# Mutating a helical minibinder against a halobacterial DUF4178 protein

The starting design is a 76-residue minibinder with three helices, all of which reach its target, a DUF4178 domain-containing protein from Halobacteria.

Target sequence: MGLFDRLTFEDGLDVEFPDIGVDPFEVTWQTKSIARHEPMMENYKVTAEGRLFKEDAKYEHVPEEERPGYNEEIGGFENKIDRVRGSMRKIHQGWSDTEYHGIFEFHRTIDGDYVSLEAKFTDGQLVEVTRSE

Starting binder sequence: QEESQFEKILKYMIEEVIEIIFENKDKGLKEILDLIKELKDKIDKYVERNGVSKKDADEIYKNLEDIVEELKELFQ

In silico complex, binder last:
Amino acid sequence: MGLFDRLTFEDGLDVEFPDIGVDPFEVTWQTKSIARHEPMMENYKVTAEGRLFKEDAKYEHVPEEERPGYNEEIGGFENKIDRVRGSMRKIHQGWSDTEYHGIFEFHRTIDGDYVSLEAKFTDGQLVEVTRSE
Amino acid sequence: QEESQFEKILKYMIEEVIEIIFENKDKGLKEILDLIKELKDKIDKYVERNGVSKKDADEIYKNLEDIVEELKELFQ
Repeated sequence: MGLFDRLTFEDGLDVEFPDIGVDPFEVTWQTKSIARHEPMMENYKVTAEGRLFKEDAKYEHVPEEERPGYNEEIGGFENKIDRVRGSMRKIHQGWSDTEYHGIFEFHRTIDGDYVSLEAKFTDGQLVEVTRSE
Repeated sequence: QEESQFEKILKYMIEEVIEIIFENKDKGLKEILDLIKELKDKIDKYVERNGVSKKDADEIYKNLEDIVEELKELFQ
């Protein structure tokens, strides 16, 4: 249990993955090593062209009456946790090319096995994916 | 009244972590508190980097501490 950024690979990307027993394009990967400054549970994708994109988003408050813990009988919430759950909405604004250069690690537990891979980018372009070791 | 996008992002992070905790109800209190410590570390870095005002940061930390106290009662 940890706080990770999310990474996916877009269909059509021409890169060889190590044999990991599953379709890597169907996995939502976890990573902490992309962001230099603030790994804030961001969403990343590698596009079909091999570019690393970062999601742009806005955040809005959800009205109290729309939250799952809202209790109409008391006109509010029974505790602070119930008030917070469902209180924020993330609104997708698009994707920005990171122009990433370097190597980052990403991983997932697949059928009880921990799989750790590395992605190498040169001047914004994915060059290879290998096993971490 | 004029809440910054930085504050909204921090509030969203707190909510996401709470959902992660409830998705992992079978974990012990220690694992939950370790996750909260990781969240606090991320909040500290975000506040520092983005120049979030002391007033806004204090509000976020107070809200988080209140949530932590409720979590301790739920997951004892």

The binder's first helix lies across target Y59, M88, M40 and M41 and continues along the stretch from I81 to S87. Its second helix meets the target's N-terminal residues, M1 to L3, and the loop around H37 to M40. The third rests against target N79, K80, I81 and V84.

All structures and outcomes here are computed predictions, and none comes from an experiment. Each candidate carries mutations in the binder and is compared with the parent sequence, the best design up to that point.

## Y46->F

Y46->F, in the second helix, is predicted to improve binding. Both rings lie against target M40, so the contacts alone do not explain the gain. Removing the hydroxyl may suit a nonpolar methionine neighbor. This candidate becomes the parent sequence.

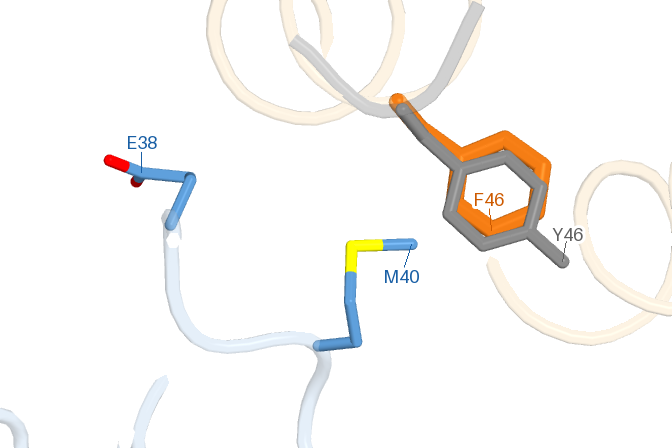
Y46->F near target E38 and M40, with the old side chain in gray, the new one in orange and target residues in blue. Dashes in these pictures mark polar contacts in a single prediction; the text follows the consensus of the predictions, so the two can differ.

## R49->W and E70->L

With R49->W and E70->L together, predicted binding is unchanged. In the second helix, tryptophan keeps arginine's contact with target H37 and extends to target E38 and M40. In the third, leucine stays against target K80 and I81 but gives up glutamate's hydrogen bonds to their backbone. The effects could cancel, or both could be small. Neither mutation is kept.

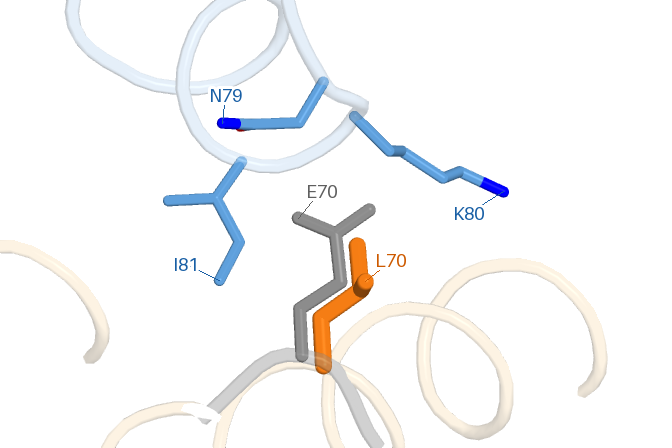
E70->L with target N79, K80 and I81.

## F22->A

Predicted affinity decreases sharply with F22->A. The phenylalanine, late in the first helix, covers target I81 and R85, whereas alanine only grazes R85. A methyl group probably leaves too much of this surface uncovered, and the mutation is dropped.

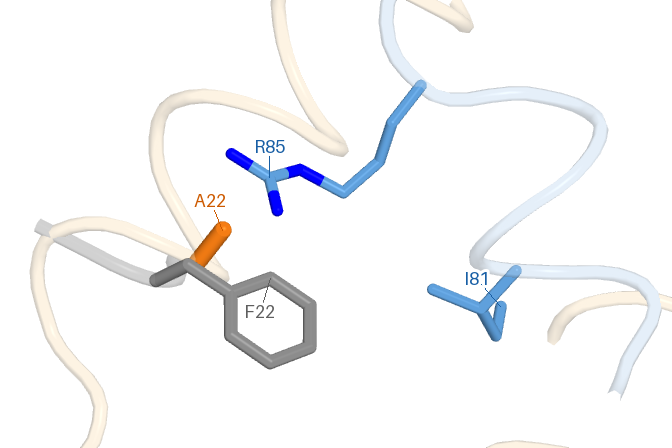
F22->A with target I81 and R85.

## Y12->E and E15->Q

The candidate with Y12->E and E15->Q comes out far behind in the prediction, with no reliable bound arrangement. In the parent's first helix, Y12 sits against target Y59, M88 and K90, and E15 hydrogen-bonds to the backbone of target G86. Putting a charge in place of a well-packed ring looks costly, though neutralizing E15 may contribute too.

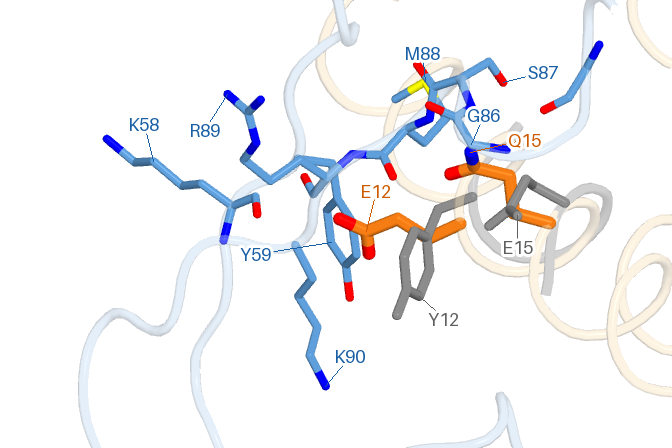
Y12->E and E15->Q overlaid on the parent's pose, with target residues including Y59, G86, M88 and K90.

## I18->K and E19->L

I18->K with E19->L is predicted to impair binding severely, and the binder cannot be placed with confidence. In the parent, I18 lies against target V84 and R85, while E19 forms a salt bridge with R85. The pair removes a negative charge and adds a positive one near that arginine, a plausible problem that cannot be pinned on either mutation alone.

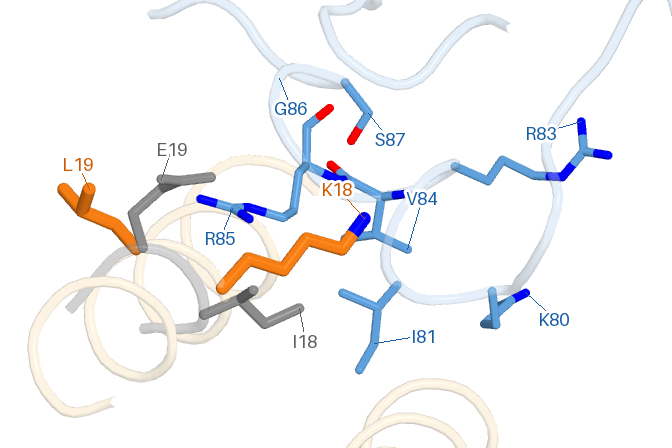
I18->K and E19->L overlaid on the parent's pose, with target residues including V84 and R85.

## E38->Y

Predicted binding is greatly reduced by E38->Y in the binder's second helix. The glutamate makes a salt bridge with target K32 and a hydrogen bond to the backbone of target L3. Tyrosine still touches L3 but makes neither polar interaction, suggesting that this site needs the carboxylate more than added bulk.

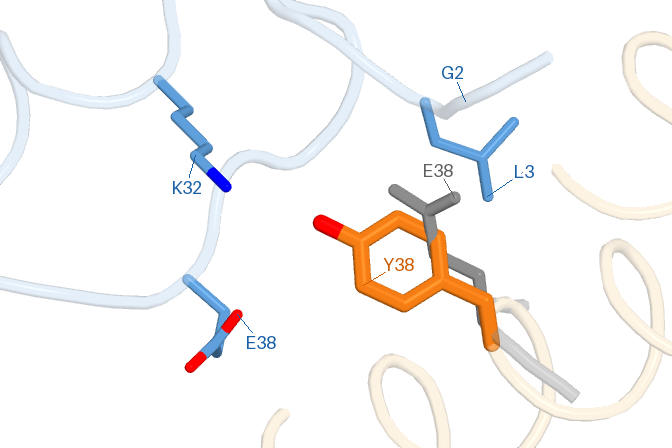
Binder mutation E38->Y with target G2, L3, K32 and E38.

## E16->Q

E16->Q leaves predicted affinity about the same. Glutamine loses the salt bridge from the first helix to target R6 while staying against target M41. This charge pair therefore seems dispensable when a similarly shaped polar residue fills the position. The parent sequence keeps E16.

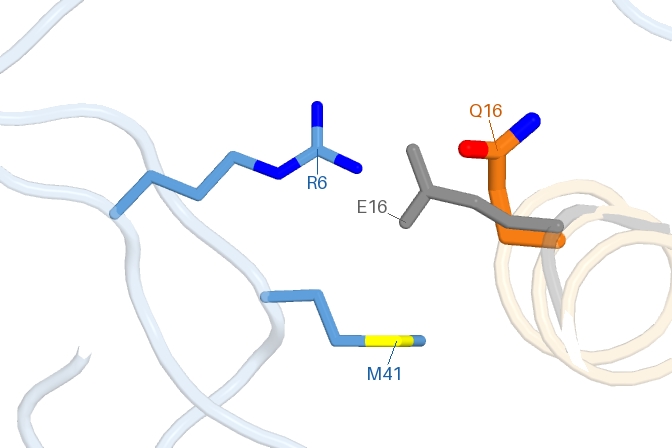
E16->Q with target R6 and M41.

## K8->Y and F22->L

Combining K8->Y and F22->L, both in the first helix, increases predicted affinity. Tyrosine retains lysine's contacts with target Y59 and M88 and adds E60. Leucine stays against target R85 but no longer reaches I81. Elsewhere, binder E15 engages target S87 and M88 more closely, and binder E3 loses its hydrogen bond to target H61.

The ring may cover the strand surface better, while leucine may retain enough of the bulk that alanine lacks, but the gain belongs to the pair. Both mutations enter the parent sequence.

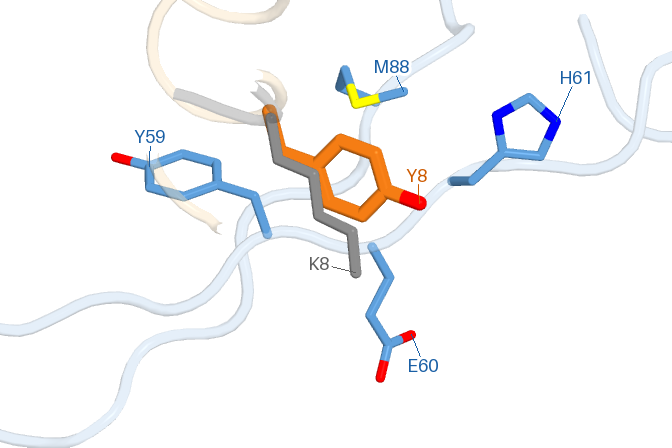
K8->Y with target Y59, E60, H61 and M88.

## L35->A

L35->A makes no appreciable difference to predicted binding. From the second helix, leucine touches target M1, G2 and L3, while alanine reaches only M1. Binder I20 and E31 form new interactions with M1, which may compensate. The parent sequence stays as it is.

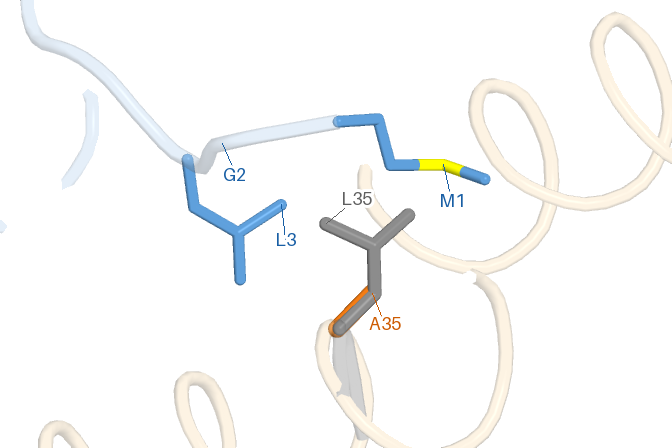
L35->A with target M1, G2 and L3.

## Q5->N and K42->N

Q5->N plus K42->N comes out behind in the prediction. Early in the first helix, the shorter N5 loses glutamine's hydrogen bond to the backbone of target Y59. In the second, N42 keeps a hydrogen bond to the backbone of target P39 but loses the one to L3, along with the salt bridge to target E38. Binder V17 also comes away from target L3 and M41. Either shortened side chain could be responsible.

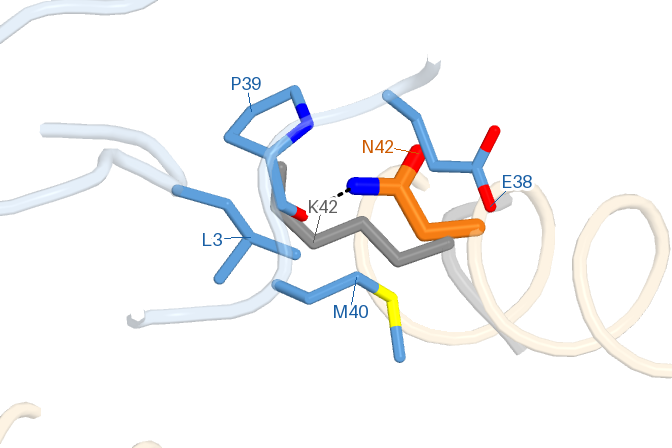
K42->N with target L3, E38, P39 and M40.

## R49->N

On its own, R49->N is predicted to impair binding. Arginine rests against target H37, but asparagine only brushes H37 and target E38, and binder K45 loses its salt bridge to that glutamate. Since the earlier tryptophan candidate holds level, reach may matter more here than positive charge.

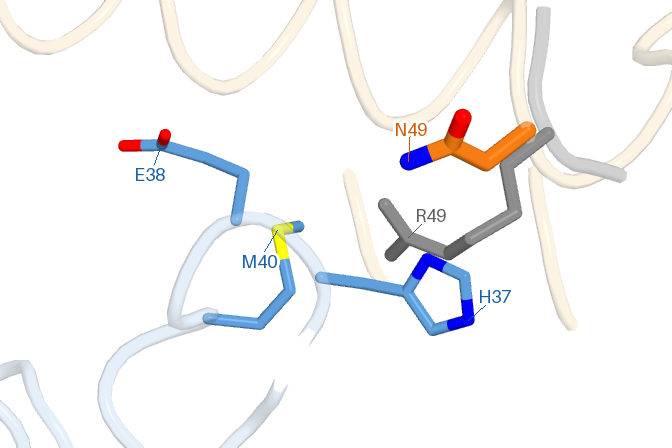
R49->N with target H37, E38 and M40.

## E16->L and L71->A

Predicted affinity falls steeply with E16->L and L71->A, and no dependable pose emerges. In the parent, E16 meets target R6 and M41, and L71 in the third helix sits against target I81. The glutamine candidate tolerates losing the R6 salt bridge, so that loss alone is an unlikely explanation. A nonpolar residue at 16, lost bulk at 71, or both may be the cause.

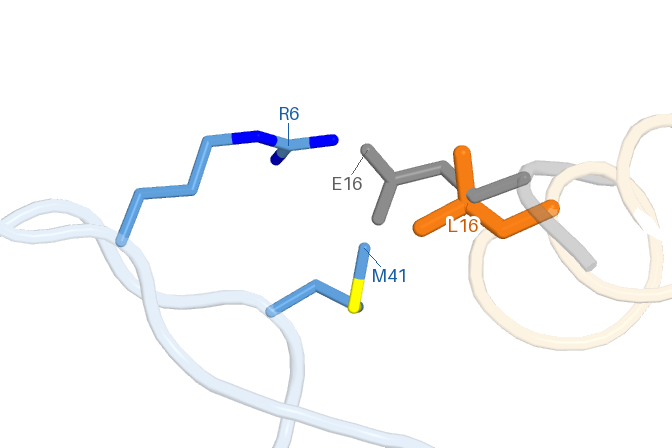
E16->L with target R6 and M41.

## L35->F

L35->F puts the candidate far behind in the prediction. Phenylalanine touches the same target residues as leucine, M1, G2 and L3, but binder V17 loses contact with target L3 and M41, and binder M13 with M41. Given that alanine is tolerated, the larger ring probably crowds this site and disturbs the neighboring packing.

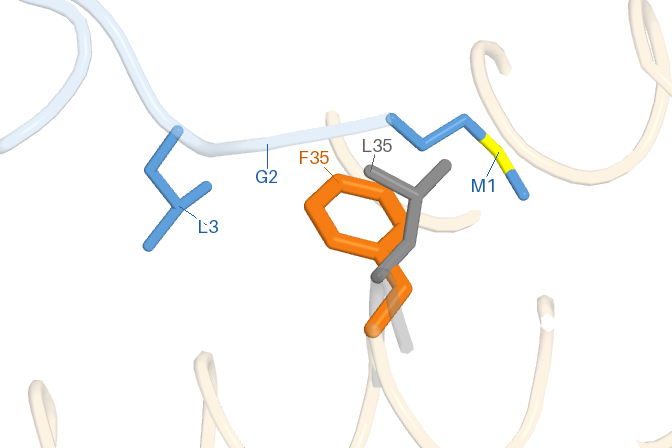
L35->F with target M1, G2 and L3.

## E70->W

Predicted binding holds steady with E70->W. Tryptophan touches only target I81, giving up glutamate's contacts with N79 and K80 and its backbone hydrogen bonds. Binder I18 now reaches I81, while binder I67 and L71 lose their target contacts. As with the leucine candidate, the hydrogen bonds appear replaceable. The mutation is not carried forward.

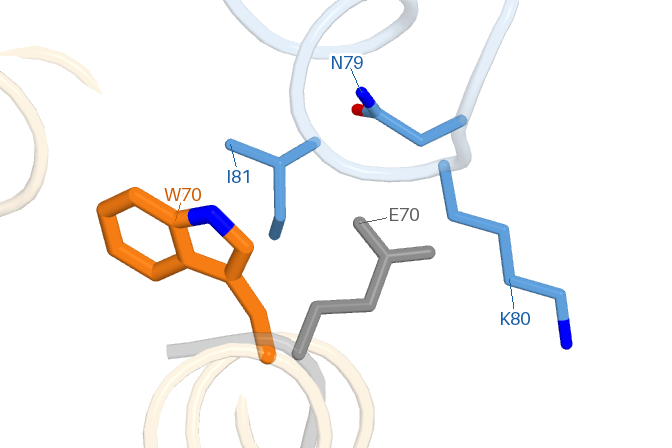
E70->W with target N79, K80 and I81.

## L22->K and L35->F

Pairing L22->K with L35->F greatly reduces predicted binding. Lysine replaces leucine's packing against target R85 with a nearby like charge, and F35 again comes with binder M13 and V17 losing target M41. Repulsion at 22 is plausible, but L35->F alone already causes a large predicted loss, so the lysine's share is unknown.

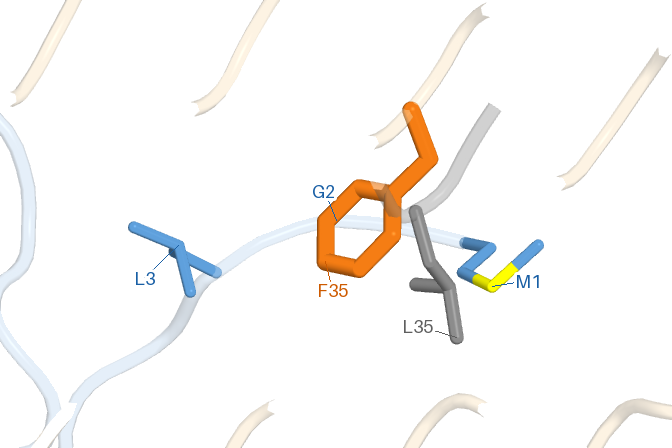
L35->F, in the candidate that also carries L22->K, with target M1, G2 and L3.

## D66->N

With D66->N in the third helix, predicted affinity is essentially unchanged. Asparagine remains against target K80 without aspartate's salt bridge. Charge pairs exposed to water often contribute little, which may be the case here. The parent sequence retains D66.

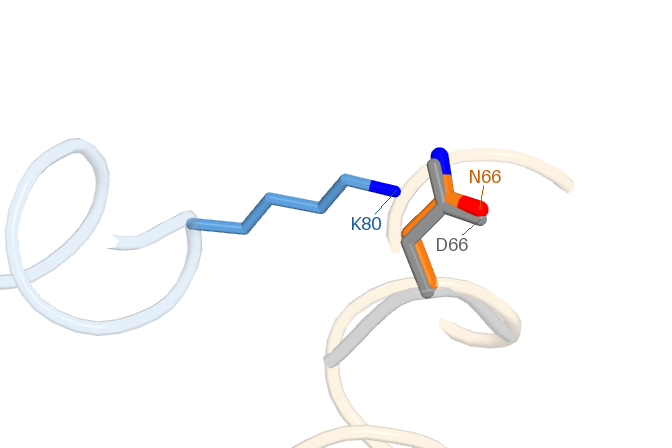
D66->N with target K80.

## K42->L and R49->Q

Predicted affinity decreases when K42->L is combined with R49->Q. Leucine touches target M40 but abandons lysine's salt bridge to target E38 and its hydrogen bonds to the L3 and P39 backbone. Glutamine makes only a faint contact with target H37. Both losses echo earlier candidates at these positions, though their effects cannot be separated here.

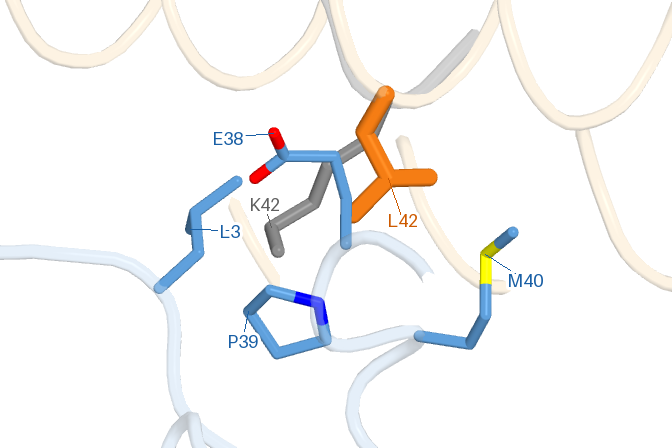
K42->L with target L3, E38, P39 and M40.

## K11->I

K11->I comes out level with the parent sequence in the prediction. Either side chain rests against target M88 from the first helix, while the mutation costs binder E15 its packing on M88 and binder I18 its contact with target V84. A nonpolar residue offers no evident advantage, and K11 stays.

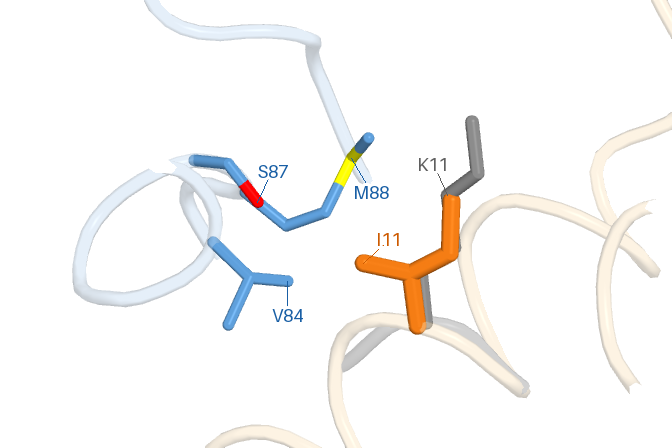
K11->I with target V84, S87 and M88.

## What the predictions favor against this target

The best design carries Y46->F, K8->Y and F22->L. It comes out far ahead of the starting design in the prediction, with a confidently modelled interface.

Final binder sequence: QEESQFEYILKYMIEEVIEIILENKDKGLKEILDLIKELKDKIDKFVERNGVSKKDADEIYKNLEDIVEELKELFQ

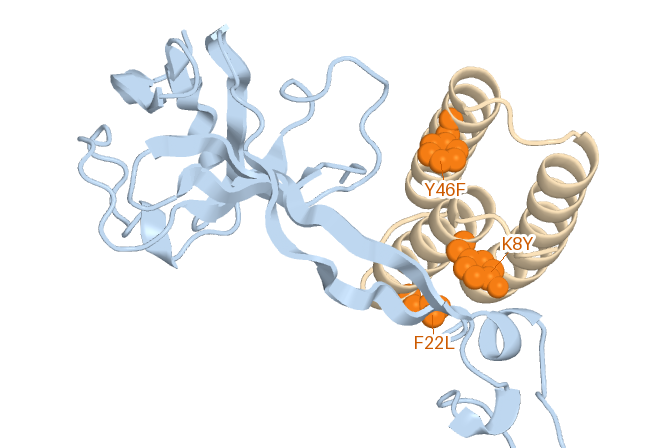
The final complex, with the target in pale blue, the binder in pale orange and the side chains that differ from the start as orange spheres.

The predictions favor aromatic residues at binder positions 8 and 12 over target Y59 and M88, with E15 bonding to the backbone from target G86 to M88. Around target R85, they favor nonpolar I18, acidic E19 and a substantial hydrophobic residue at 22. Much of this evidence comes from paired mutations, so it supports the combinations more firmly than each residue.

On the second helix, the preferred residues are phenylalanine at 46 against target M40, glutamate at 38 for target K32 and the L3 backbone, and a long side chain at 49 to reach target H37. Lysine at 42 also looks worth keeping for target E38 and the nearby backbone. Binder positions 11, 66 and 70 tolerate the substitutions tried, as does 16 with glutamine.

The changes to avoid, according to the predictions, are alanine at 22, phenylalanine at 35, tyrosine at 38 and asparagine at 49. Positive charge near target R85 and the combination of leucine at 16 with alanine at 71 also call for caution.